Biochemist: The target is a Hypervirulence associated protein TUDOR domain-containing protein from Dikarya, possibly just one domain of it. Its site mixes acidic and polar groups with a few hydrophobic ones, so how does an antibody Fv compete with water there?

Target sequence: MCDNKVTDKHENVINPGDYVGTKIRGGMHEGHVEEIIMDQKRAEEVAVKNPPKVRFKNKNGKMVAHNPSTLEINDTQ

Starting Fv: VH: QVQLVQSGAEVKKPGASVKVSCKASGYTFTSYDMHWVRQAPGQGLEWMGRIDPENGIAKYAPRLQDRVTMTRDTSTSTVYMELSSLRSEDTAVYYCARVQPGTGILYWGQGTTVTVSS VL: DVVMTQSPLSLPVTLGQPASISCKSSQSLLNAWGDNALHWFQQRPGQSPRRLIYKASNRDSGVPDRFSGSGSGTDFTLKISRVEAEDVGVYYCMQSLKIQRTFGQGTRLEIK

Predicted starting complex, target first:
């Protein structure tokens, strides 16, 4: 088992640089993965809850974080 | 325009390795993922994997992941696919293919014939 | 693995007549963006594959308008309204919903 793997909703391994997205109320959050947060210490530093989380900059420039299993990779981006 | 030029044909024996190159030009090399797809004689297309040339991270087809390695050299705008422990069923034309953002795989190299025979 | 099943595998067609190729996937290809991650490629004899249609129904630039794609979810169709001699080759559907791309077996189009 490769260490620190997380997968999207289709069981694809998520890596930094991948383009991901998820539906939210009123739209989508989507962007290129900047960081995969695996431990509680790092989660606290970036103010996210319950690792693992995938952190990326949304199209509006805001950093967001989502559970890996709610994301979908779009590698045509 | 976009061009993907692959290395020449190879003849290998079972158990050897082959490394196929794909030199890119006409675009910013590190901005677009590169895929590898092969086609055995008279057969269909099989996806082998892809590499993100900016960070060098590759993802491989599960059936091949123990034998395939994809790398890149940003200084020469070239990606490489190496397949080890060759078998006769690895005889195929190997293609590199670049993604067009928003639409998917669009540009293909000319193909590299690899023949594995005893 | 997402299994892609094409039919027919061999398609002889009279010049000027229509042709239709079916592609079925083992699971829905509708992605989070509302796109069907299904694409069609043509491979003429001795050539590399060439994309014709992306996201089920979008024709690439330079592809004649006699080619059209349709379908959603698991069932997709490539149509050629009037087959020409240059259309001889093998046609493949491919899904891109998963990073592991899978292709249909191919449909060999011939002029009879």

Structural biologist: Every structure and outcome here is computed, with nothing measured. H: and L: mark the binder's heavy and light chains, target residues have no prefix, and numbering is sequential along each chain. Each trial modifies the best design so far, the template.

Biochemist: Take L:W33F + L:K98Q. L:Trp33, in CDR-L1, lies against Tyr19, Val20, Gly21, Met28, Glu72 and Asn74 and hydrogen-bonds to Glu30. L:Lys98, in CDR-L3, rests on His10. What happens to the interaction?

Structural biologist: It loosens greatly in the prediction, with no reliable binding pose. Phenylalanine's smaller ring and missing NH may contribute.

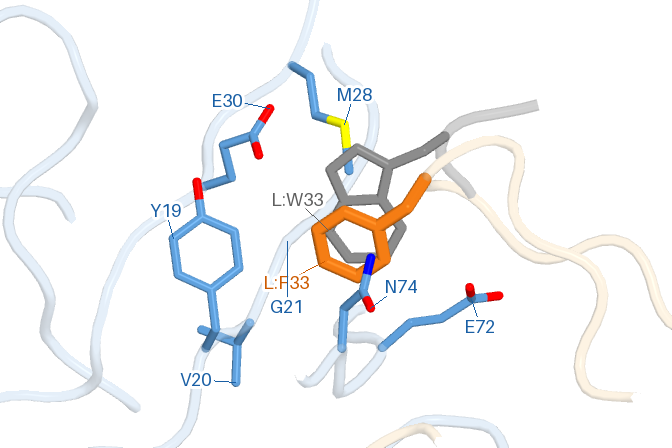
L:W33F near Tyr19, Met28 and Glu30, with the old side chain gray, the new one orange and target residues blue. The close-ups each come from a single predicted structure, whose polar contacts are dashed; a bond that most other predictions lack is treated as absent in the text.

Biochemist: L:W33K + L:R101K changes that tryptophan and the CDR-L3 arginine salt-bridged to Asp75. What is your estimate for binding?

Structural biologist: Much weaker, by this estimate, and again the pose is uncertain. Lysine complements an acidic surface, but charge probably cannot replace a broad, flat ring.

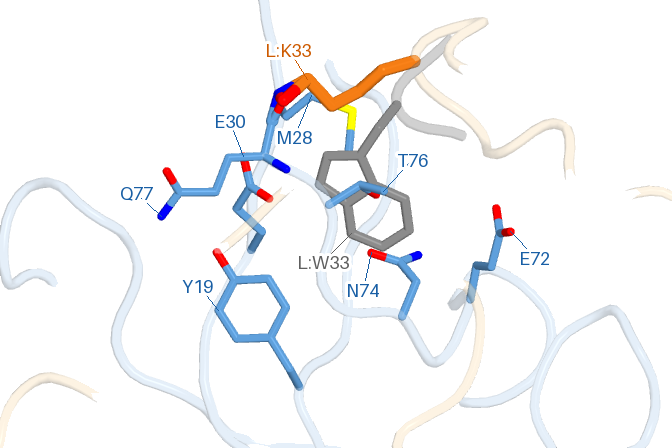
L:W33K with Tyr19, Met28, Glu30 and Glu72.

Biochemist: H:Asp33 in CDR-H1 grazes Asp75, and H:Gly102 in CDR-H3 shares a backbone hydrogen bond with Thr76. True or false: H:D33L + H:G102P outperforms the template.

Structural biologist: True, it is predicted to bind better and becomes the template. H:Leu33 sits against Asp75 and H:Pro102 bonds to Thr76 through its backbone, though L:Ile99 loses its backbone bond to Asn12. Removing a like charge near Asp75 or stiffening the loop could explain the gain.

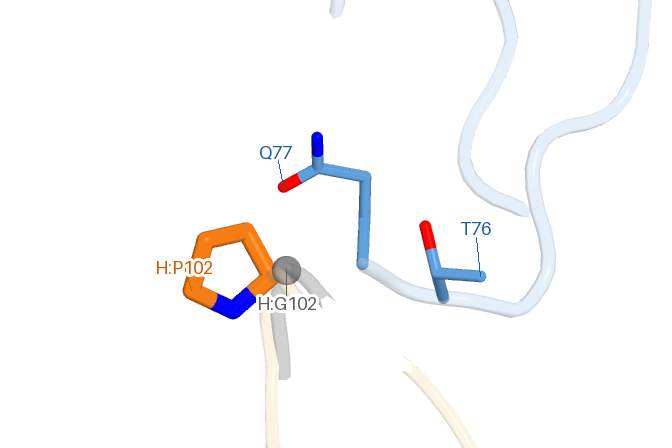
H:G102P beside Thr76 and Gln77.

Biochemist: Which way does binding move with H:P101T + L:K98Q? The CDR-H3 proline contacts Gln77, and the lysine His10.

Structural biologist: Downward, in the model. H:Thr101 meets Thr76 and hydrogen-bonds to the Gln77 backbone, while L:Gln98 only brushes His10 and Asn12. Lost rigidity or poorer His10 packing may outweigh the new bond.

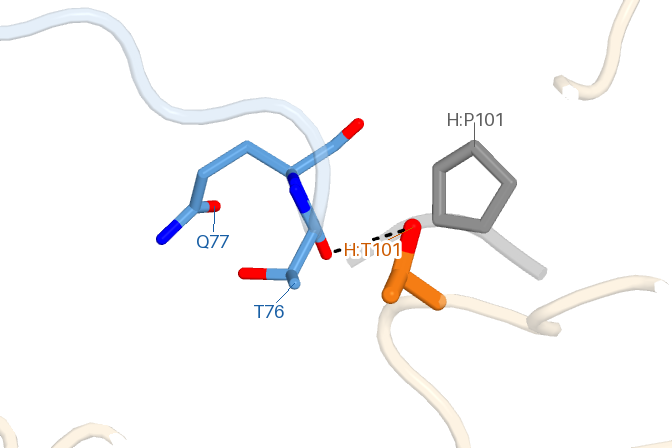
H:P101T beside Thr76 and Gln77.

Biochemist: Say what H:P101G + H:G104S does. It replaces the proline on Gln77 and a glycine that skims Thr76.

Structural biologist: It loosens the predicted interaction. H:Gly101 makes a backbone hydrogen bond with Gln77, and H:Ser104 finds no lasting partner. Moving glycine around the loop may alter its preferred shape.

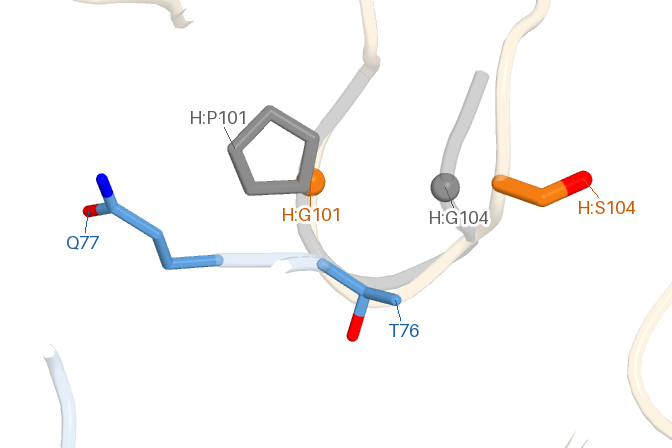
H:P101G + H:G104S with Thr76 and Gln77.

Biochemist: Does L:N31H + L:L97V strengthen, weaken or preserve binding? L:Asn31 in CDR-L1 lightly touches Glu72 and Asn74, and L:Leu97 in CDR-L3 leans on His10.

Structural biologist: Weakens it, by this estimate. L:His31 settles against Asn74, but L:Val97 hardly reaches His10 or Glu72. Valine may be too short here.

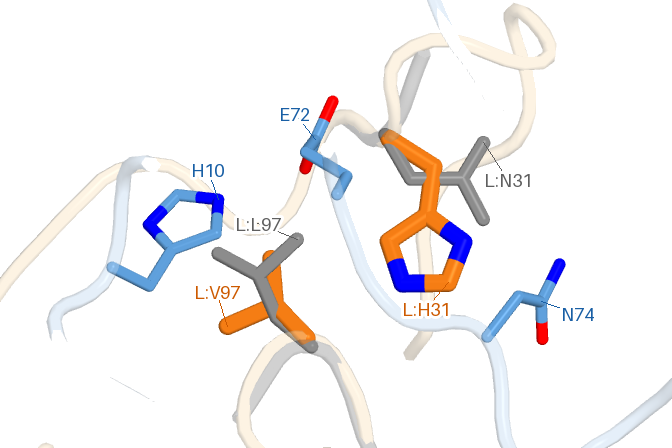
L:N31H + L:L97V with His10, Glu72 and Asn74.

Biochemist: H:K59R + L:L97N changes that leucine on His10 and a CDR-H2 lysine, which bonds to the Val13 backbone and pairs with Asp18. True or false: it beats the template.

Structural biologist: False, it is expected to underperform. H:Arg59 keeps both interactions, but H:Asn55 loses its bond to the Pro16 backbone and H:Ile57 its contact with Asn15. L:Asn97 only grazes His10. The bulkier arginine may disturb its neighbours, or the loss at His10 may matter.

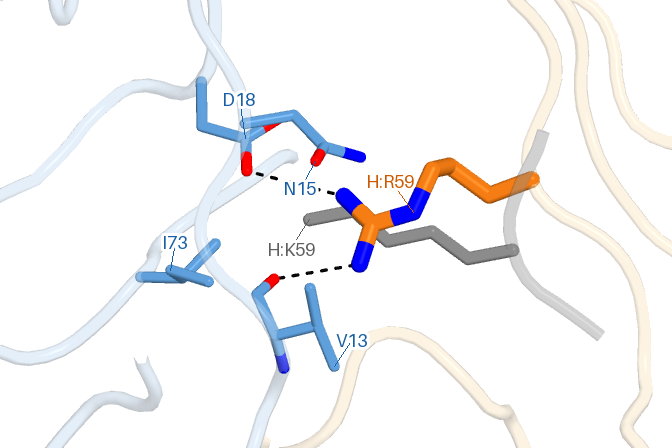
H:K59R with Val13, Asn15 and Asp18.

Biochemist: Give me the direction for H:P102F + L:W33F. The proline's backbone bonds to Thr76, and the tryptophan covers the patch around Gly21.

Structural biologist: Downward: computed binding deteriorates. H:Phe102 trades the Thr76 bond for contact with Gln77. L:Phe33 still meets Gly21, Met28, Glu30 and Asn74, but gives up Tyr19, Val20, Glu72 and the hydrogen bond. Either mutation could be responsible.

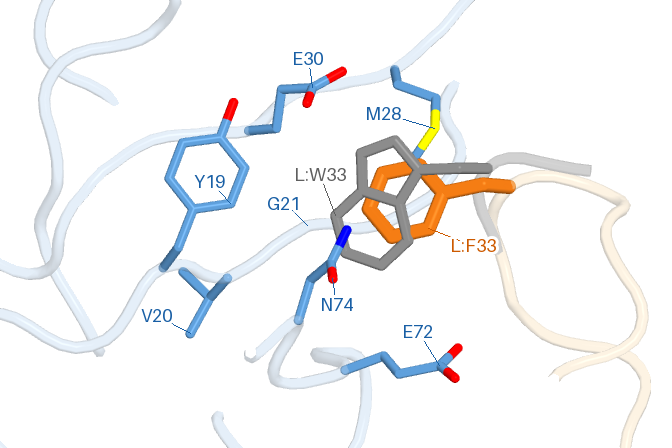
L:W33F with Gly21, Met28, Glu30 and Asn74.

Biochemist: What does H:K59F + L:W33N do to the interaction? It replaces the lysine on Val13 and Asp18, and the same tryptophan.

Structural biologist: It loosens it sharply in the model, leaving no trustworthy pose. Phenylalanine cannot form a salt bridge and asparagine offers little packing surface, so both chains probably suffer.

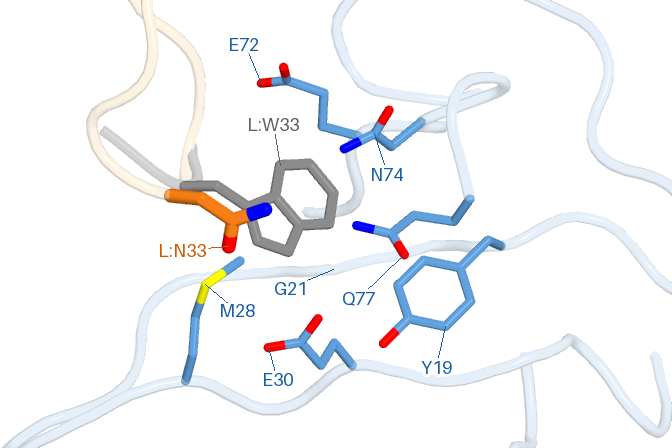
L:W33N, laid onto the earlier design's pose, with Tyr19, Met28 and Glu30.

Biochemist: How does H:P101Y + L:K98S compare with the template? There, H:Pro101 rests on Gln77 and L:Lys98 on His10.

Structural biologist: It weakens binding, by this estimate. H:Tyr101 lies against both Thr76 and Gln77, but L:Ser98 leaves His10 and only skims Asn12. As with threonine and glycine, the heavy-chain loop may miss proline's constraint, and serine probably lacks the reach of lysine. The two effects cannot be separated here.

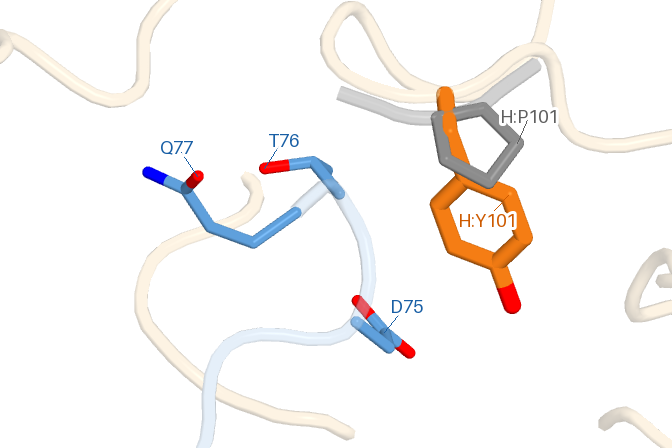
H:P101Y with Asp75, Thr76 and Gln77.

Biochemist: H:Arg50 in CDR-H2 bridges Asp18 and Asp75, while L:Trp33 covers its patch and donates a bond to Glu30. True or false: H:R50L + L:W33Y outperforms the template.

Structural biologist: False, predicted binding is far weaker, with the pose too uncertain to read contacts. Leucine would leave both acids without that partner, and tyrosine places its donor differently from indole, so both mutations may contribute.

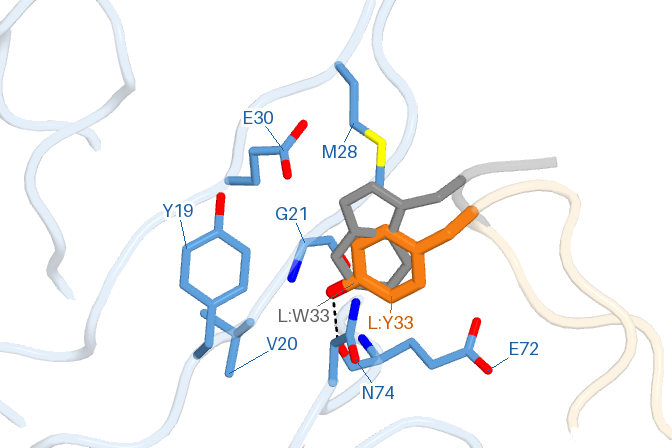
L:W33Y with Tyr19, Gly21, Met28 and Glu30.

Biochemist: H:Ile57 in CDR-H2 sits on Asn15, and L:Ile99 in CDR-L3 on Asn12 and Ile73. In which direction, if any, does H:I57N + L:I99V move binding?

Structural biologist: Upward: modelled binding improves, and this variant becomes the template. H:Asn57 only brushes Asn15 and Pro16, and L:Val99 keeps Asn12 and Ile73, so the contacts do not explain the gain. An amide may suit the polar surroundings of Asn15, or the smaller valine may fit more easily.

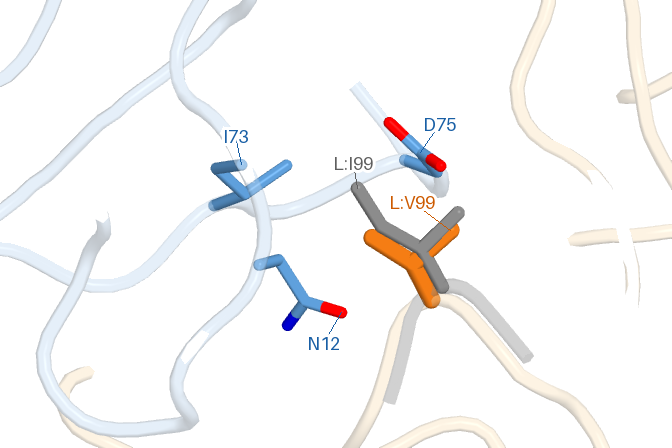
L:I99V with Asn12, Ile73 and Asp75.

Biochemist: Say what H:P102F + L:W33F does on this template. H:Pro102 now only grazes Thr76 and Gln77, while L:Trp33 has all its usual partners.

Structural biologist: It loosens the predicted interaction greatly. H:Phe102 finds no stable contact, and neighbouring H:Pro101 comes off Gln77. L:Phe33 retains Tyr19, Gly21, Met28, Glu30 and Asn74, but loses Val20, Glu72 and the hydrogen bond. The pair fares poorly on both templates, perhaps because it unsettles CDR-H3 while shrinking the light chain's anchor.

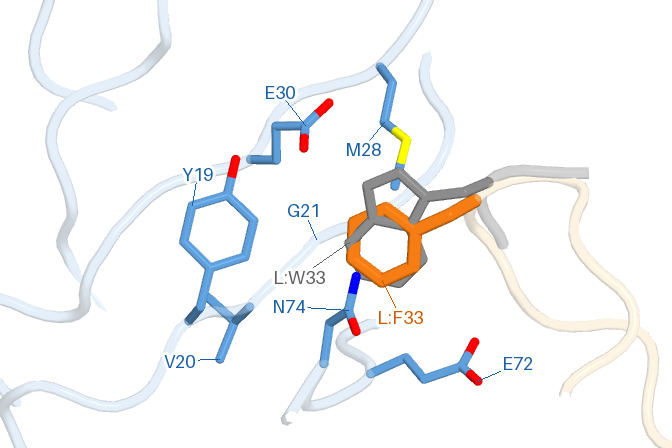
L:W33F with Tyr19, Val20, Glu30 and Glu72.

Biochemist: What is your estimate for L:A32I + L:V99I? L:Ala32 in CDR-L1 sits against Glu72 and bonds to it through its own backbone, and L:Val99 touches Asn12 and Ile73.

Structural biologist: Binding is expected to be much weaker. L:Ile32 reaches Gly21, Thr22 and Met28 as well as Glu72, but the backbone bond is gone. L:Ile99 adds Asp75, and H:Asn57 settles onto Asn15. More contact need not mean a better fit: bulk beside the tryptophan may shift CDR-L1, and restoring L:Ile99 may undo some of the earlier gain.

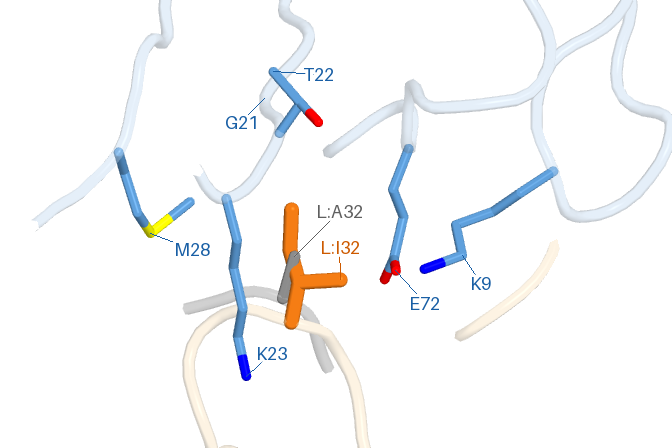
L:A32I with Gly21, Thr22, Met28 and Glu72.

Biochemist: H:Asp52 in CDR-H2 skims Gly17, and in this template L:Arg101 makes only light contact with Asp75 and Thr76. True or false: H:D52N + L:R101Q outperforms it.

Structural biologist: True, it is predicted to bind better and takes over as the template. H:Asn52 still just grazes Gly17, and L:Gln101 Asp75, while H:Pro102 regains its backbone bond to Thr76. The mutated residues' own contacts explain little. Removing a negative charge near an acidic surface may help, and the arginine, no longer in a salt bridge, may cost little to replace.

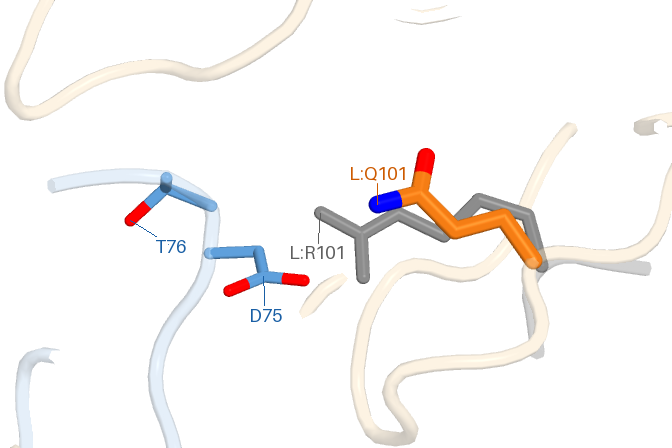
L:R101Q with Asp75 and Thr76.

Biochemist: Which design comes out best overall?

Structural biologist: That one, carrying H:D33L + H:D52N + H:I57N + H:G102P + L:I99V + L:R101Q. Its predicted binding is far better than that of the starting Fv, and its interface is modelled with confidence. In that complex, H:Asn57 and H:Lys59 both hydrogen-bond to Asn15.

Final Fv: VH: QVQLVQSGAEVKKPGASVKVSCKASGYTFTSYLMHWVRQAPGQGLEWMGRINPENGNAKYAPRLQDRVTMTRDTSTSTVYMELSSLRSEDTAVYYCARVQPPTGILYWGQGTTVTVSS VL: DVVMTQSPLSLPVTLGQPASISCKSSQSLLNAWGDNALHWFQQRPGQSPRRLIYKASNRDSGVPDRFSGSGSGTDFTLKISRVEAEDVGVYYCMQSLKVQQTFGQGTRLEIK

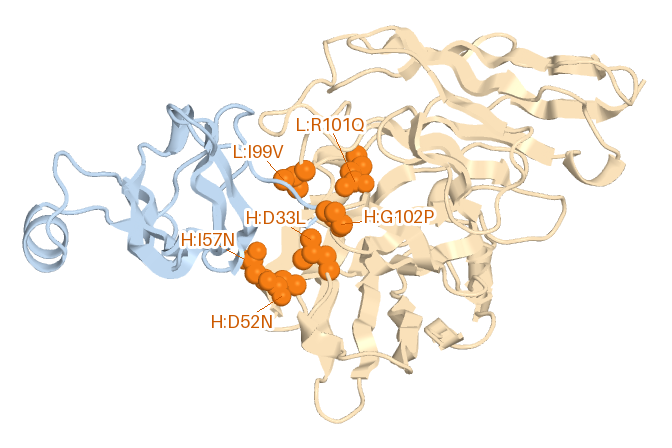
The whole final complex, with the target pale blue, the binder pale orange and side chains that differ from the start as orange spheres.

Biochemist: So what does this target want from a binder?

Structural biologist: The mutations come in pairs, so each position's share is an inference. The predictions favor a broad aromatic ring with a hydrogen-bond donor, L:Trp33, covering the patch around Gly21 and bonding to Glu30, with the small L:Ala32 beside it on Glu72. They favor positive charges that make direct salt bridges: H:Arg50 with Asp18 and Asp75, and H:Lys59 with Asp18. Nearby, the amides of H:Asn55 and H:Asn57 serve the Pro16 backbone and Asn15.

Elsewhere they favor side chains long enough to reach His10, as in L:Leu97 and L:Lys98, a compact L:Val99 against Asn12 and Ile73, and an uncharged H:Leu33 by Asp75. Along Thr76 and Gln77, they prefer a constrained CDR-H3 carrying H:Val99, H:Pro101 and H:Pro102.

They argue against replacing the tryptophan or crowding it with a bulky neighbour, removing the heavy chain's salt bridges, shortening the side chains on His10, giving up either proline, and placing acidic groups beside the target's own.